Side chains at the interface of a minibinder and a DUF6318 protein

A tryptophan on a strand, with hydrophobic residues for neighbours, was the most distinctive feature of this site. The target was a DUF6318 family protein from Nocardioides, possibly just one domain of it, and the binder was a 65-residue miniprotein. All structures and binding changes described here were computed, and none was observed experimentally.

Target: MRASRWRRSLVAVAAAGLLGFGTSACTSGDDPPKPAPLPTESPSPTGSSSEAPPSLPADAGGSSTRAAKAFARHFVDLVNYASATGDVEAINAVASDSCRVCRGMADGIQDVYSKGGHLEGDGWRVLGTKVLSGGRENERAISLTLLVSSQRRYEKPNSEPIVSDEIRGILDIYMRSTENSWTISRLVQS

Starting binder: MKFKNLYIYFSDEGRYGKIHAIRKLDDKTVLLTYTDKNGETKEKEVDAKKLFTSFPIFAYLIFNE

Backbone model:
């Protein structure tokens, strides 16, 4: 069925961050050739200087609609972090077992990275929020208007990227307050 | 699957198209139903990975339950 190939408009820019440092070789017998003086030091690929996952903002505390909005924005930050790093643990930590879409998103991101690929792009941006009424008991619902930036998916190191188109859309997030945060019960695309 | 508030920027056309539906054709291809600049409904086939890469929720929504 691939007979009618669309043209492969590829981004010719291949910029890949390589992270791969395990210090498990730190058992005696280290090796030497490290120049002591790092030139400015910050060539990114060093040590655990990788970004930490986004922290829950203080405004997301409690169970108010204002807190739910703050948490909904935080979820977008978690998606962007996972897309940039492959680390989906924070998404999974806020997803209840009932949110199969949350799990499917996380699994899709993780699958790219587990095969040696990665994702590049500016991620999701919240253009607006709206409180939805009429949710189930103990649920709050926040509707996000999203700009989803074009993204490059590299399925393997050095592969040609698959470039997605930019998307604008609405994602409704249903969540329940917990003692310290929120859990997402379902995601709905409209 | 049908949508009320979905827009995709078609870079080869330099514009957003309002998407009314995305339908699976096979494991790699979906059919978009959209409104063009003249208000006419059109369809186009696109590589599913282009949609799923930036918005992976589509993979779940289109290819699963």
């Amino acid at each position: 069925m691939r007979a009618s190939r669309w043209r492969r408009s590829l981004v010719a820019v291949a910029a890949a961050g390589l992270l791969g440092f395990g210090t498990s070789a730190c058992t005696s017998g280290d090796d030497p050739p490290k120049p002591a003086p790092l030139p400015t030091e910050s060539p990114s690929p060093t040590g655990s200087s990788s970004e930490a996952p986004p922290s829950l903002p203080a405004d997301a505390g409690g169970s108010s609609t204002r807190a739910a909005k703050a948490f909904a924005r935080h979820f977008v930050d978690l998606v962007n972090y996972a897309s940039a790093t492959g680390d989906v643990e924070a998404i999974n930590a806020v997803a209840s077992d009932s949110c199969r879409v949350c799990r499917g998103m996380a699994d899709g991101i993780q699958d790219v990275y587990s095969k040696g690929g990665h994702l590049e792009g500016d991620g999701w941006r919240v253009l607006g929020t709206k409180v939805l009424s009429g949710g189930r008991e103990n649920e709050r619902a926040i509707s996000l208007t999203l700009l989803v930036s074009s993204q490059r998916r590299y399925e393997k190191p050095n592969s040609e990227p698959i470039v997605s188109d930019e998307i604008r859309g609405i994602l409704d997030i249903y969540m329940r307050s917990t003692e310290n945060s929120w859990t997402i019960s379902r995601l709905v695309q409209s | 699957m049908k949508f009320k508030n979905l827009y995709i920027y078609f870079s080869d056309e330099g514009r957003y198209g309002k998407i009314h539906a995305i339908r699976k054709l096979d494991d790699k291809t979906v059919l978009l139903t959209y409104t063009d600049k003249n208000g006419e409904t059109k369809e186009k086939e696109v590589d599913a990975k282009k949609l799923f890469t930036s918005f992976p929720i589509f993979a779940y929504l289109i290819f699963n339950e």

That tryptophan was W124. The binder's F55 lay against it and the target's L146, V148, I167 and Q189, while the binder's second helix covered target residues R100, V101 and M105. Elsewhere, binder residues K4, N5, Y7 and Y9 made backbone hydrogen bonds to the target's S190, R168 and E166. Each mutant was compared with the parent, the best design up to that point. Substitutions always refer to the binder.

When the binder underwent L6->V + Y16->F + K49->N + T53->V, its complex was predicted to form far less readily. No reliable pose emerged, so only the old contacts offered clues. Phenylalanine lacked the hydroxyl suited to Y16's hydrogen bonds with the target's E166 and R168, and asparagine could not replace K49's salt bridge to the target's E155.

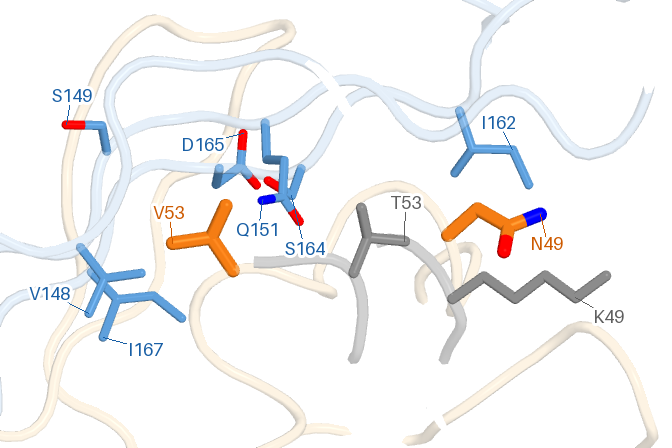
T53->V and K49->N are laid onto the parent's pose near target Q151, I162 and S164, with old side chains gray, new ones orange and target residues blue. In every panel, a dashed line is a polar contact in that particular model; the text goes by what most predictions agree on, which may be fewer bonds.

With F3->L + Y9->F + F58->M introduced, the modelled complex was much weaker, and its geometry was uncertain. Both phenylalanines had rested against the target's Q189, and Y9 against its E166. The changes looked conservative, but losing two flat rings around one glutamine may have mattered.

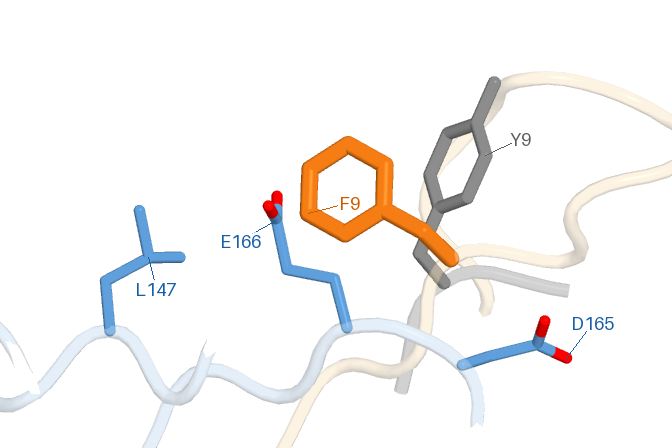
Y9->F is shown with target L147, D165 and E166.

For the K50->H + T53->I + F58->Y + L61->Q mutant, predicted binding deteriorated sharply, again without a dependable pose. The binder's T53 had sat among the target's polar Q151, R153 and S164, where isoleucine offered no hydrogen bond. The other substitutions altered side chains touching the target's V163 and Q189, so the cause could not be singled out.

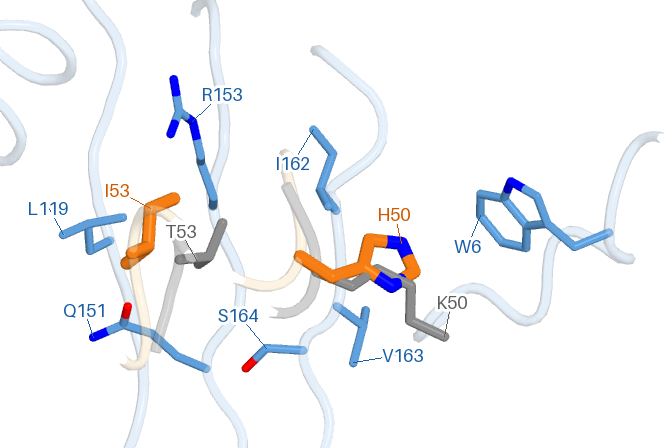
T53->I and K50->H are laid onto the parent's pose near target Q151, R153, V163 and S164.

With L6->K + Y9->F + K50->P, computed binding came out far weaker than for the parent, and the binder could not be placed with confidence. Proline, lacking an amide hydrogen, may have disturbed the binder's first helix. Lysine also put a positive charge where L6 had grazed the target's I167, R168 and Q189.

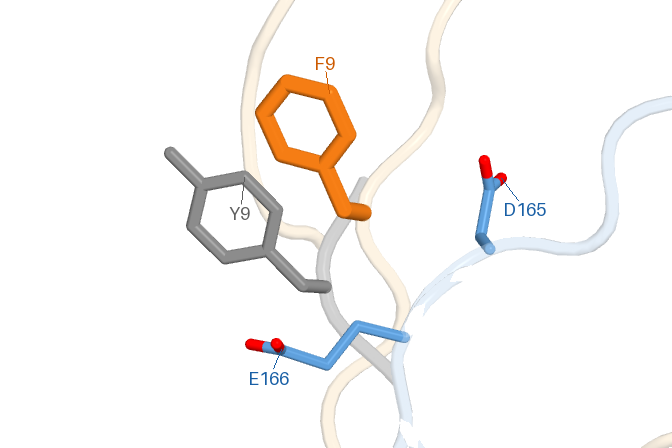
Y9->F is shown beside target D165 and E166.

Once the binder carried Y9->N + Y16->H + K50->V + E65->Y, the complex was expected to form less readily. Its N9 kept the backbone hydrogen bond to the target's E166 but lost the packing, and H16 no longer held the target's E166 or R168. Binder V50 touched the target's I162 instead of V163, and Y65 made no lasting contact. New bonds from binder S11 to target D165 apparently did not repay the loss of both tyrosines.

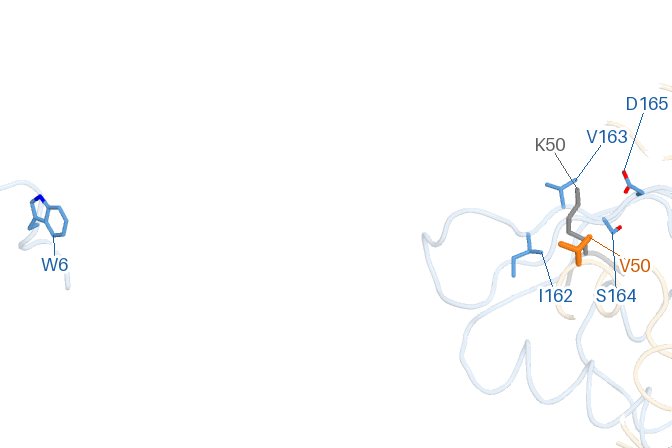
K50->V is shown with target I162, V163 and D165.

When L6->S + Y7->K + K50->E + S54->A was introduced, the predicted complex was far weaker and had no trustworthy arrangement. The binder's Y7 had paired with the backbone of the target's R168, so lysine there may have met repulsion, as may E50 near the target's D165. Alanine also removed the hydroxyl with which S54 could bond to the target's S164.

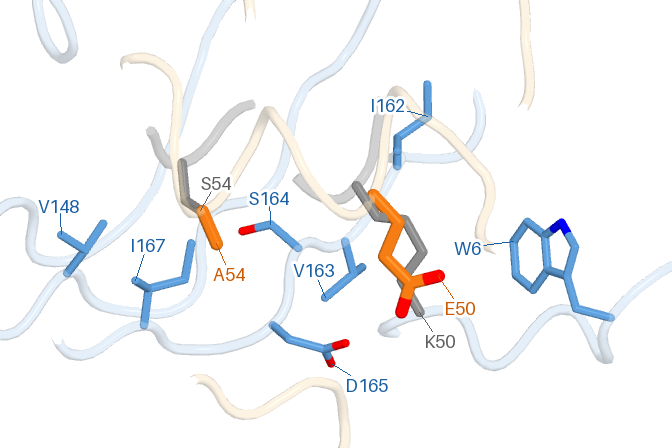
S54->A and K50->E are laid onto the parent's pose near target V163, S164 and D165.

For D12->E + D47->F + Y60->R, modelled binding fell steeply, and no clear pose was found. The binder's Y60 had lain on the target's R100 and V101 and hydrogen-bonded to R100, so the substitution plausibly set one arginine against another. Binder D47 had touched the target's W6, whereas D12 had no steady partner.

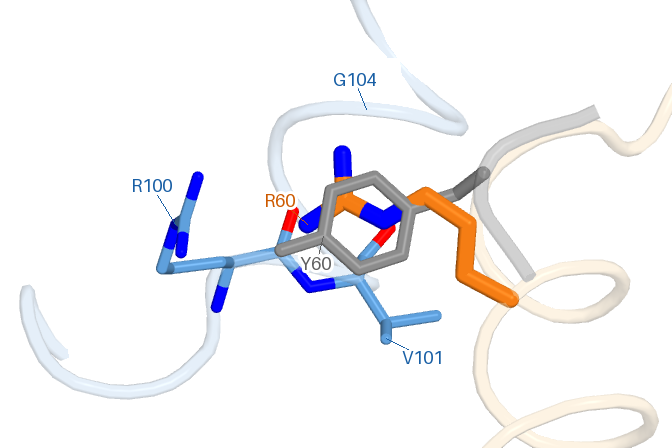
Y60->R is laid onto the parent's pose beside target R100, V101 and G104.

With K4->F + Y16->H + S54->E, predicted binding came out well below the parent's, with the pose unresolved. The binder's small S54 had bonded to the target's W124 and S164, and glutamate may have been too large or too charged for that spot. Histidine again shrank the ring facing the target's E166 and R168.

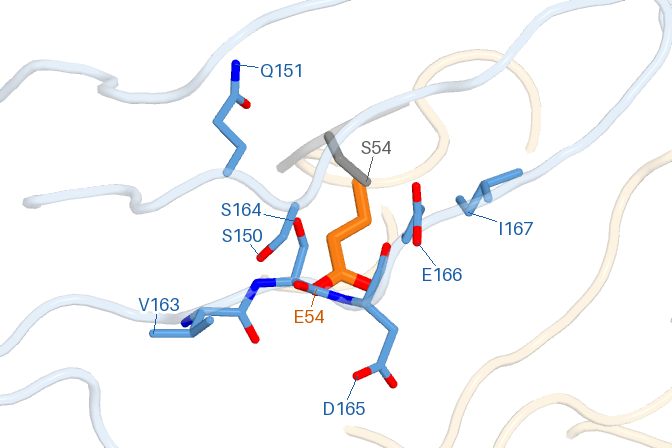
S54->E is laid onto the parent's pose near target Q151, S164, D165 and I167.

After the binder underwent L6->I + Y9->L + S11->D + E45->L, the complex was computed to form much less readily, and no convincing pose remained. Binder S11 had just brushed the target's D165, so aspartate there probably brought like charges together. Leucine also replaced the ring that had lain on the target's E166.

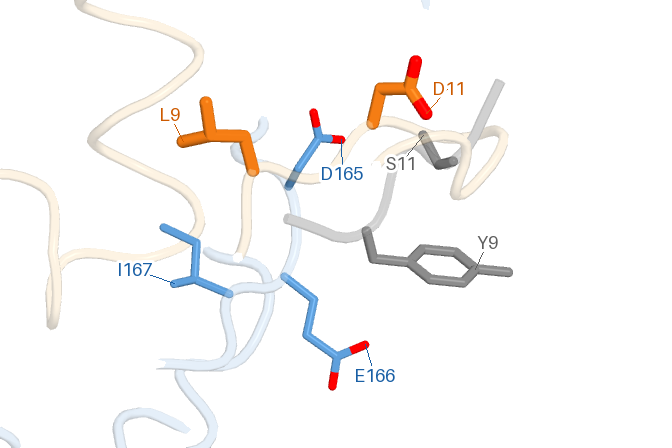
Y9->L and S11->D are laid onto the parent's pose near target D165, E166 and I167.

When Y16->W + S54->A + I57->V was introduced, the predicted complex was tighter, and this mutant became the parent. Binder W16 gave up the tyrosine's hydrogen bonds but spread across the target's L147, E166, I167 and R168, suggesting that a broad ring suited this strand surface. Binder A54 exchanged its hydrogen bonds for contact with the target's I109, and V57 withdrew from the target's V101, M105 and L171.

The pose shifted as well. The binder's F52 reached the target's V148, its S11 bonded to D165, and its K49 traded an unfavorable charge contact with R153 for a backbone hydrogen bond. No single substitution could be credited.

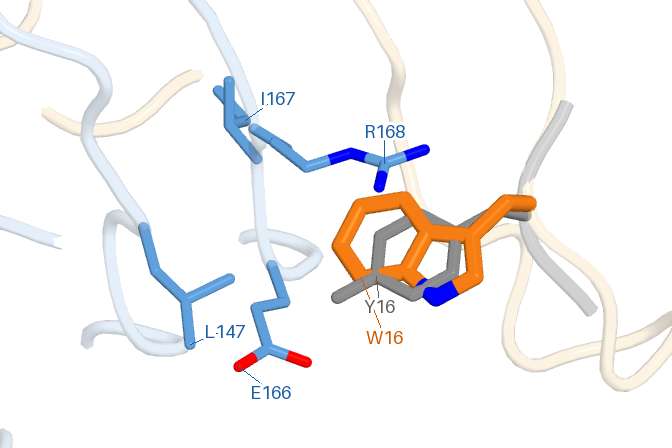
Y16->W is shown against target L147, E166, I167 and R168.

For the Y9->F + K49->L + F63->L mutant, binding was predicted to deteriorate. Binder L49 still touched the target's I162 but lost the salt bridge to E155 and the bond to R153, suggesting that a hydrocarbon did only part of lysine's job. In a shifted pose, the binder's F9 kept only its backbone bond to the target's E166, and its L63 lost touch with G108.

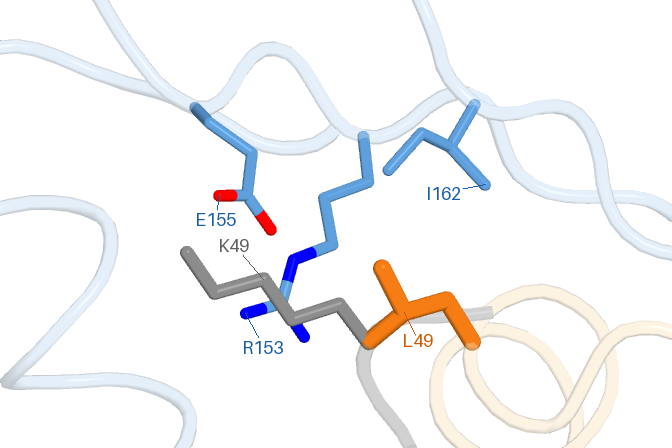
K49->L is shown with target R153, E155 and I162.

With N5->K + T53->S + P56->G, modelled binding came out weaker than for the parent. Binder K5 stayed on the target's I170 but lost the hydrogen bonds to S190. Glycine removed the proline's contact with the target's M105 and W124 and may have loosened the binder's second helix. The binder moved, and its S53 still bonded to the target's Q151, although it no longer touched G108 or L119.

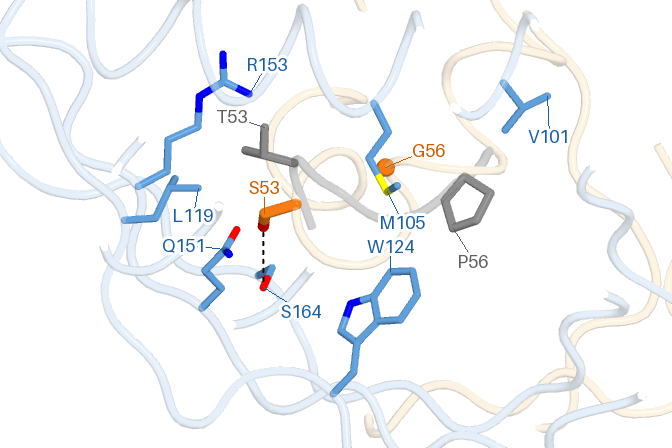
T53->S and P56->G are shown with target M105, W124, Q151 and S164.

When the binder took on F3->H + I8->S + Y60->F, the complex was expected to form far less readily, and its pose could not be settled. These binder positions had touched the target's Q189, D165 and V101, respectively. Making the first two more polar may have cost packing, but the old contacts did not explain so large a drop.

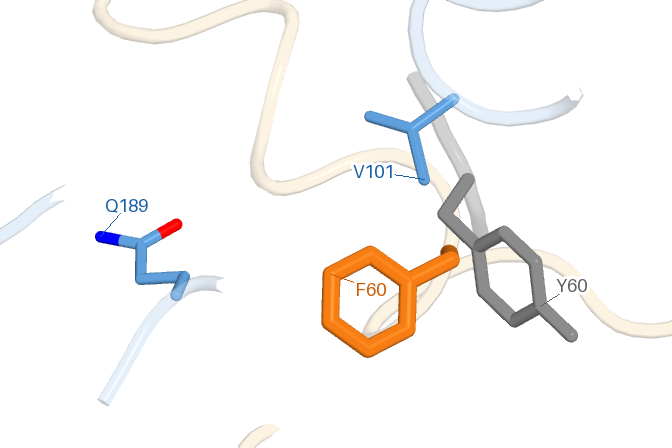
Y60->F is laid onto the parent's pose with target V101 and Q189.

With N5->Q + Y7->H + F58->W + N64->R introduced, the computed complex was much weaker. The binder's Q5 and H7 kept their backbone bonds to the target's S190 and R168, and its W58 gained contact with I167 and Q189. However, binder R64 sat close to the target's R100, and a shift in pose pulled binder F52 off the target's V148 and Q151. Repulsion and displacement may have outweighed the extra packing.

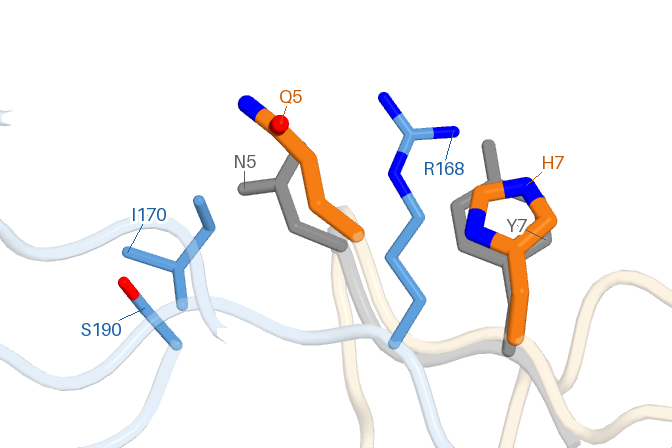
N5->Q and Y7->H are shown with target R168, I170 and S190.

For Y7->E + T53->S + F55->Y + F58->L, predicted binding improved, and all four substitutions passed into the new parent. Binder E7 kept its backbone bond to the target's R168 and added a salt bridge to it. Binder Y55 retained the target's V148, I167 and Q189, reached W124 and hydrogen-bonded to Q189, fitting a hydrophobic patch with a polar rim.

The binder's S53 still bonded to the target's Q151, and its L58 settled against Q189. Binder K50 gained a salt bridge and a backbone bond to the target's D165, while S11 lost its bond there and K49 again faced the charge of the target's R153. The improvement belonged to the set as a whole.

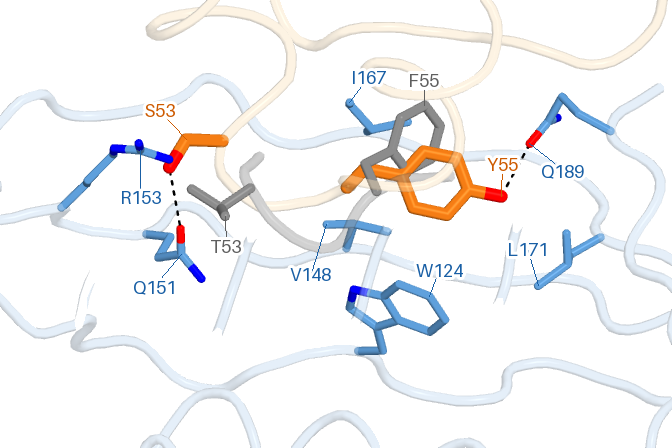
F55->Y and T53->S are shown with target W124, V148, Q151, I167 and Q189.

With K49->Q + K50->E + S53->T, binding was predicted to come out weaker than for the parent. The binder lost its salt bridges to the target's E155 and D165, and E50 only skimmed that loop, consistent with an acidic patch favoring positive partners. Binder T53 touched the target's S164 instead of bonding to Q151.

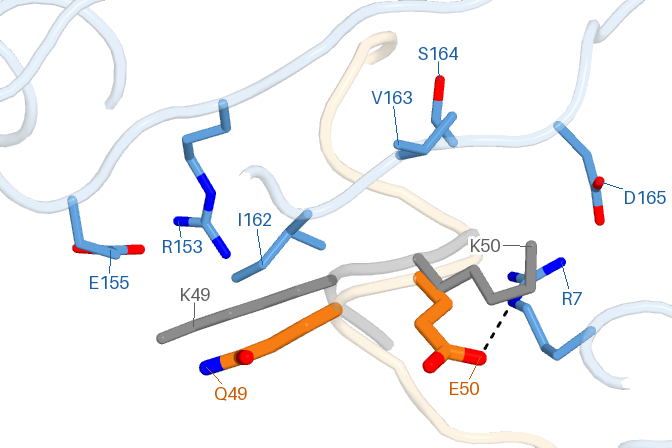
K50->E and K49->Q are shown with target E155, I162 and D165.

When the binder underwent K2->E + K44->R + K50->R, the complex was computed to form about as readily, and the parent was retained. Binder positions 2 and 44 had no steady target contact before or after. R50 lost the lysine's bonds to the target backbone but kept the salt bridge to the target's D165, while binder N5 gained bonds to target I170 and S190. Either basic residue therefore seemed acceptable at position 50.

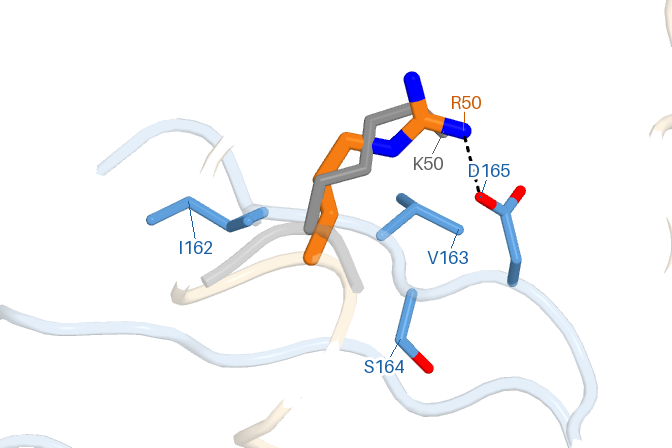
K50->R is shown with target V163, S164 and D165.

When S53->A + Y55->K + Y60->R was introduced, the modelled complex was far weaker. Binder A53 lost the hydrogen bond to the target's Q151. Binder K55 still touched the target's V148 and I167 but left W124 and Q189, probably placing a charge in hydrophobic surroundings. Binder R60 stayed on the target's V101 and G104 but lost R100, as like charges would suggest.

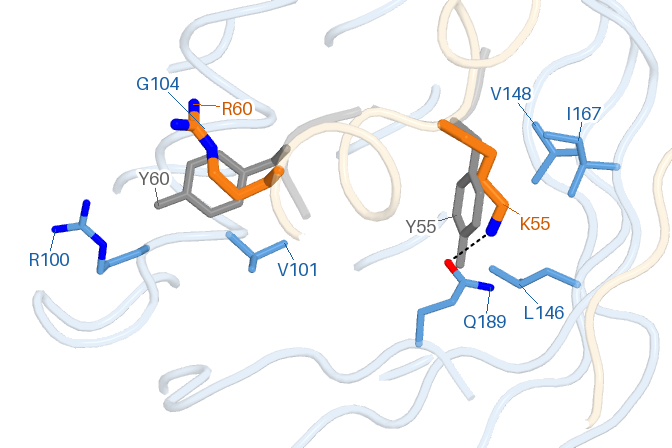
Y55->K and Y60->R are shown with target R100, V101, V148, I167 and Q189.

The best design overall carried Y7->E + Y16->W + T53->S + S54->A + F55->Y + I57->V + F58->L. It was predicted to bind far better than the starting binder, with a confidently modelled interface.

Final binder: MKFKNLEIYFSDEGRWGKIHAIRKLDDKTVLLTYTDKNGETKEKEVDAKKLFSAYPVLAYLIFNE

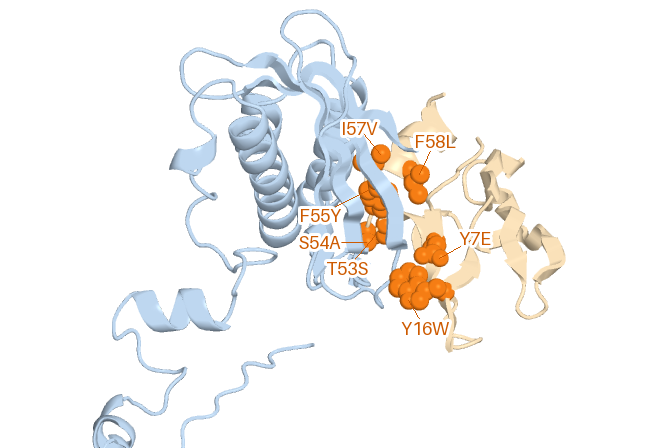
The whole final complex is shown with the target pale blue, the binder pale orange and side chains that differ from the start as orange spheres.

Since substitutions always came in groups, the preferences at single positions remained inferences. Along the target's E166 to R168 stretch and at its S190, the predictions favored backbone pairing through binder positions 4, 5, 7 and 9, with glutamate at 7 facing R168 and tryptophan at 16 covering the strand. At the target's W124 and its neighbours, they favored tyrosine at binder position 55, able to bond to Q189, flanked by a small A54 and the nonpolar P56, V57 and L58. They also favored lysine at 49 for the target's E155, lysine or arginine at 50 for its D165, a small hydroxyl side chain at 53 for its Q151, and tyrosine at 60 over its R100 and V101.

The predictions disfavored mutants that placed positive charges beside the target's R100 or in the W124 patch, or acids beside its D165. The same held for mutants with smaller rings at binder position 16, glycine at 56, proline at 50, or uncharged replacements for the lysines at 49 and 50.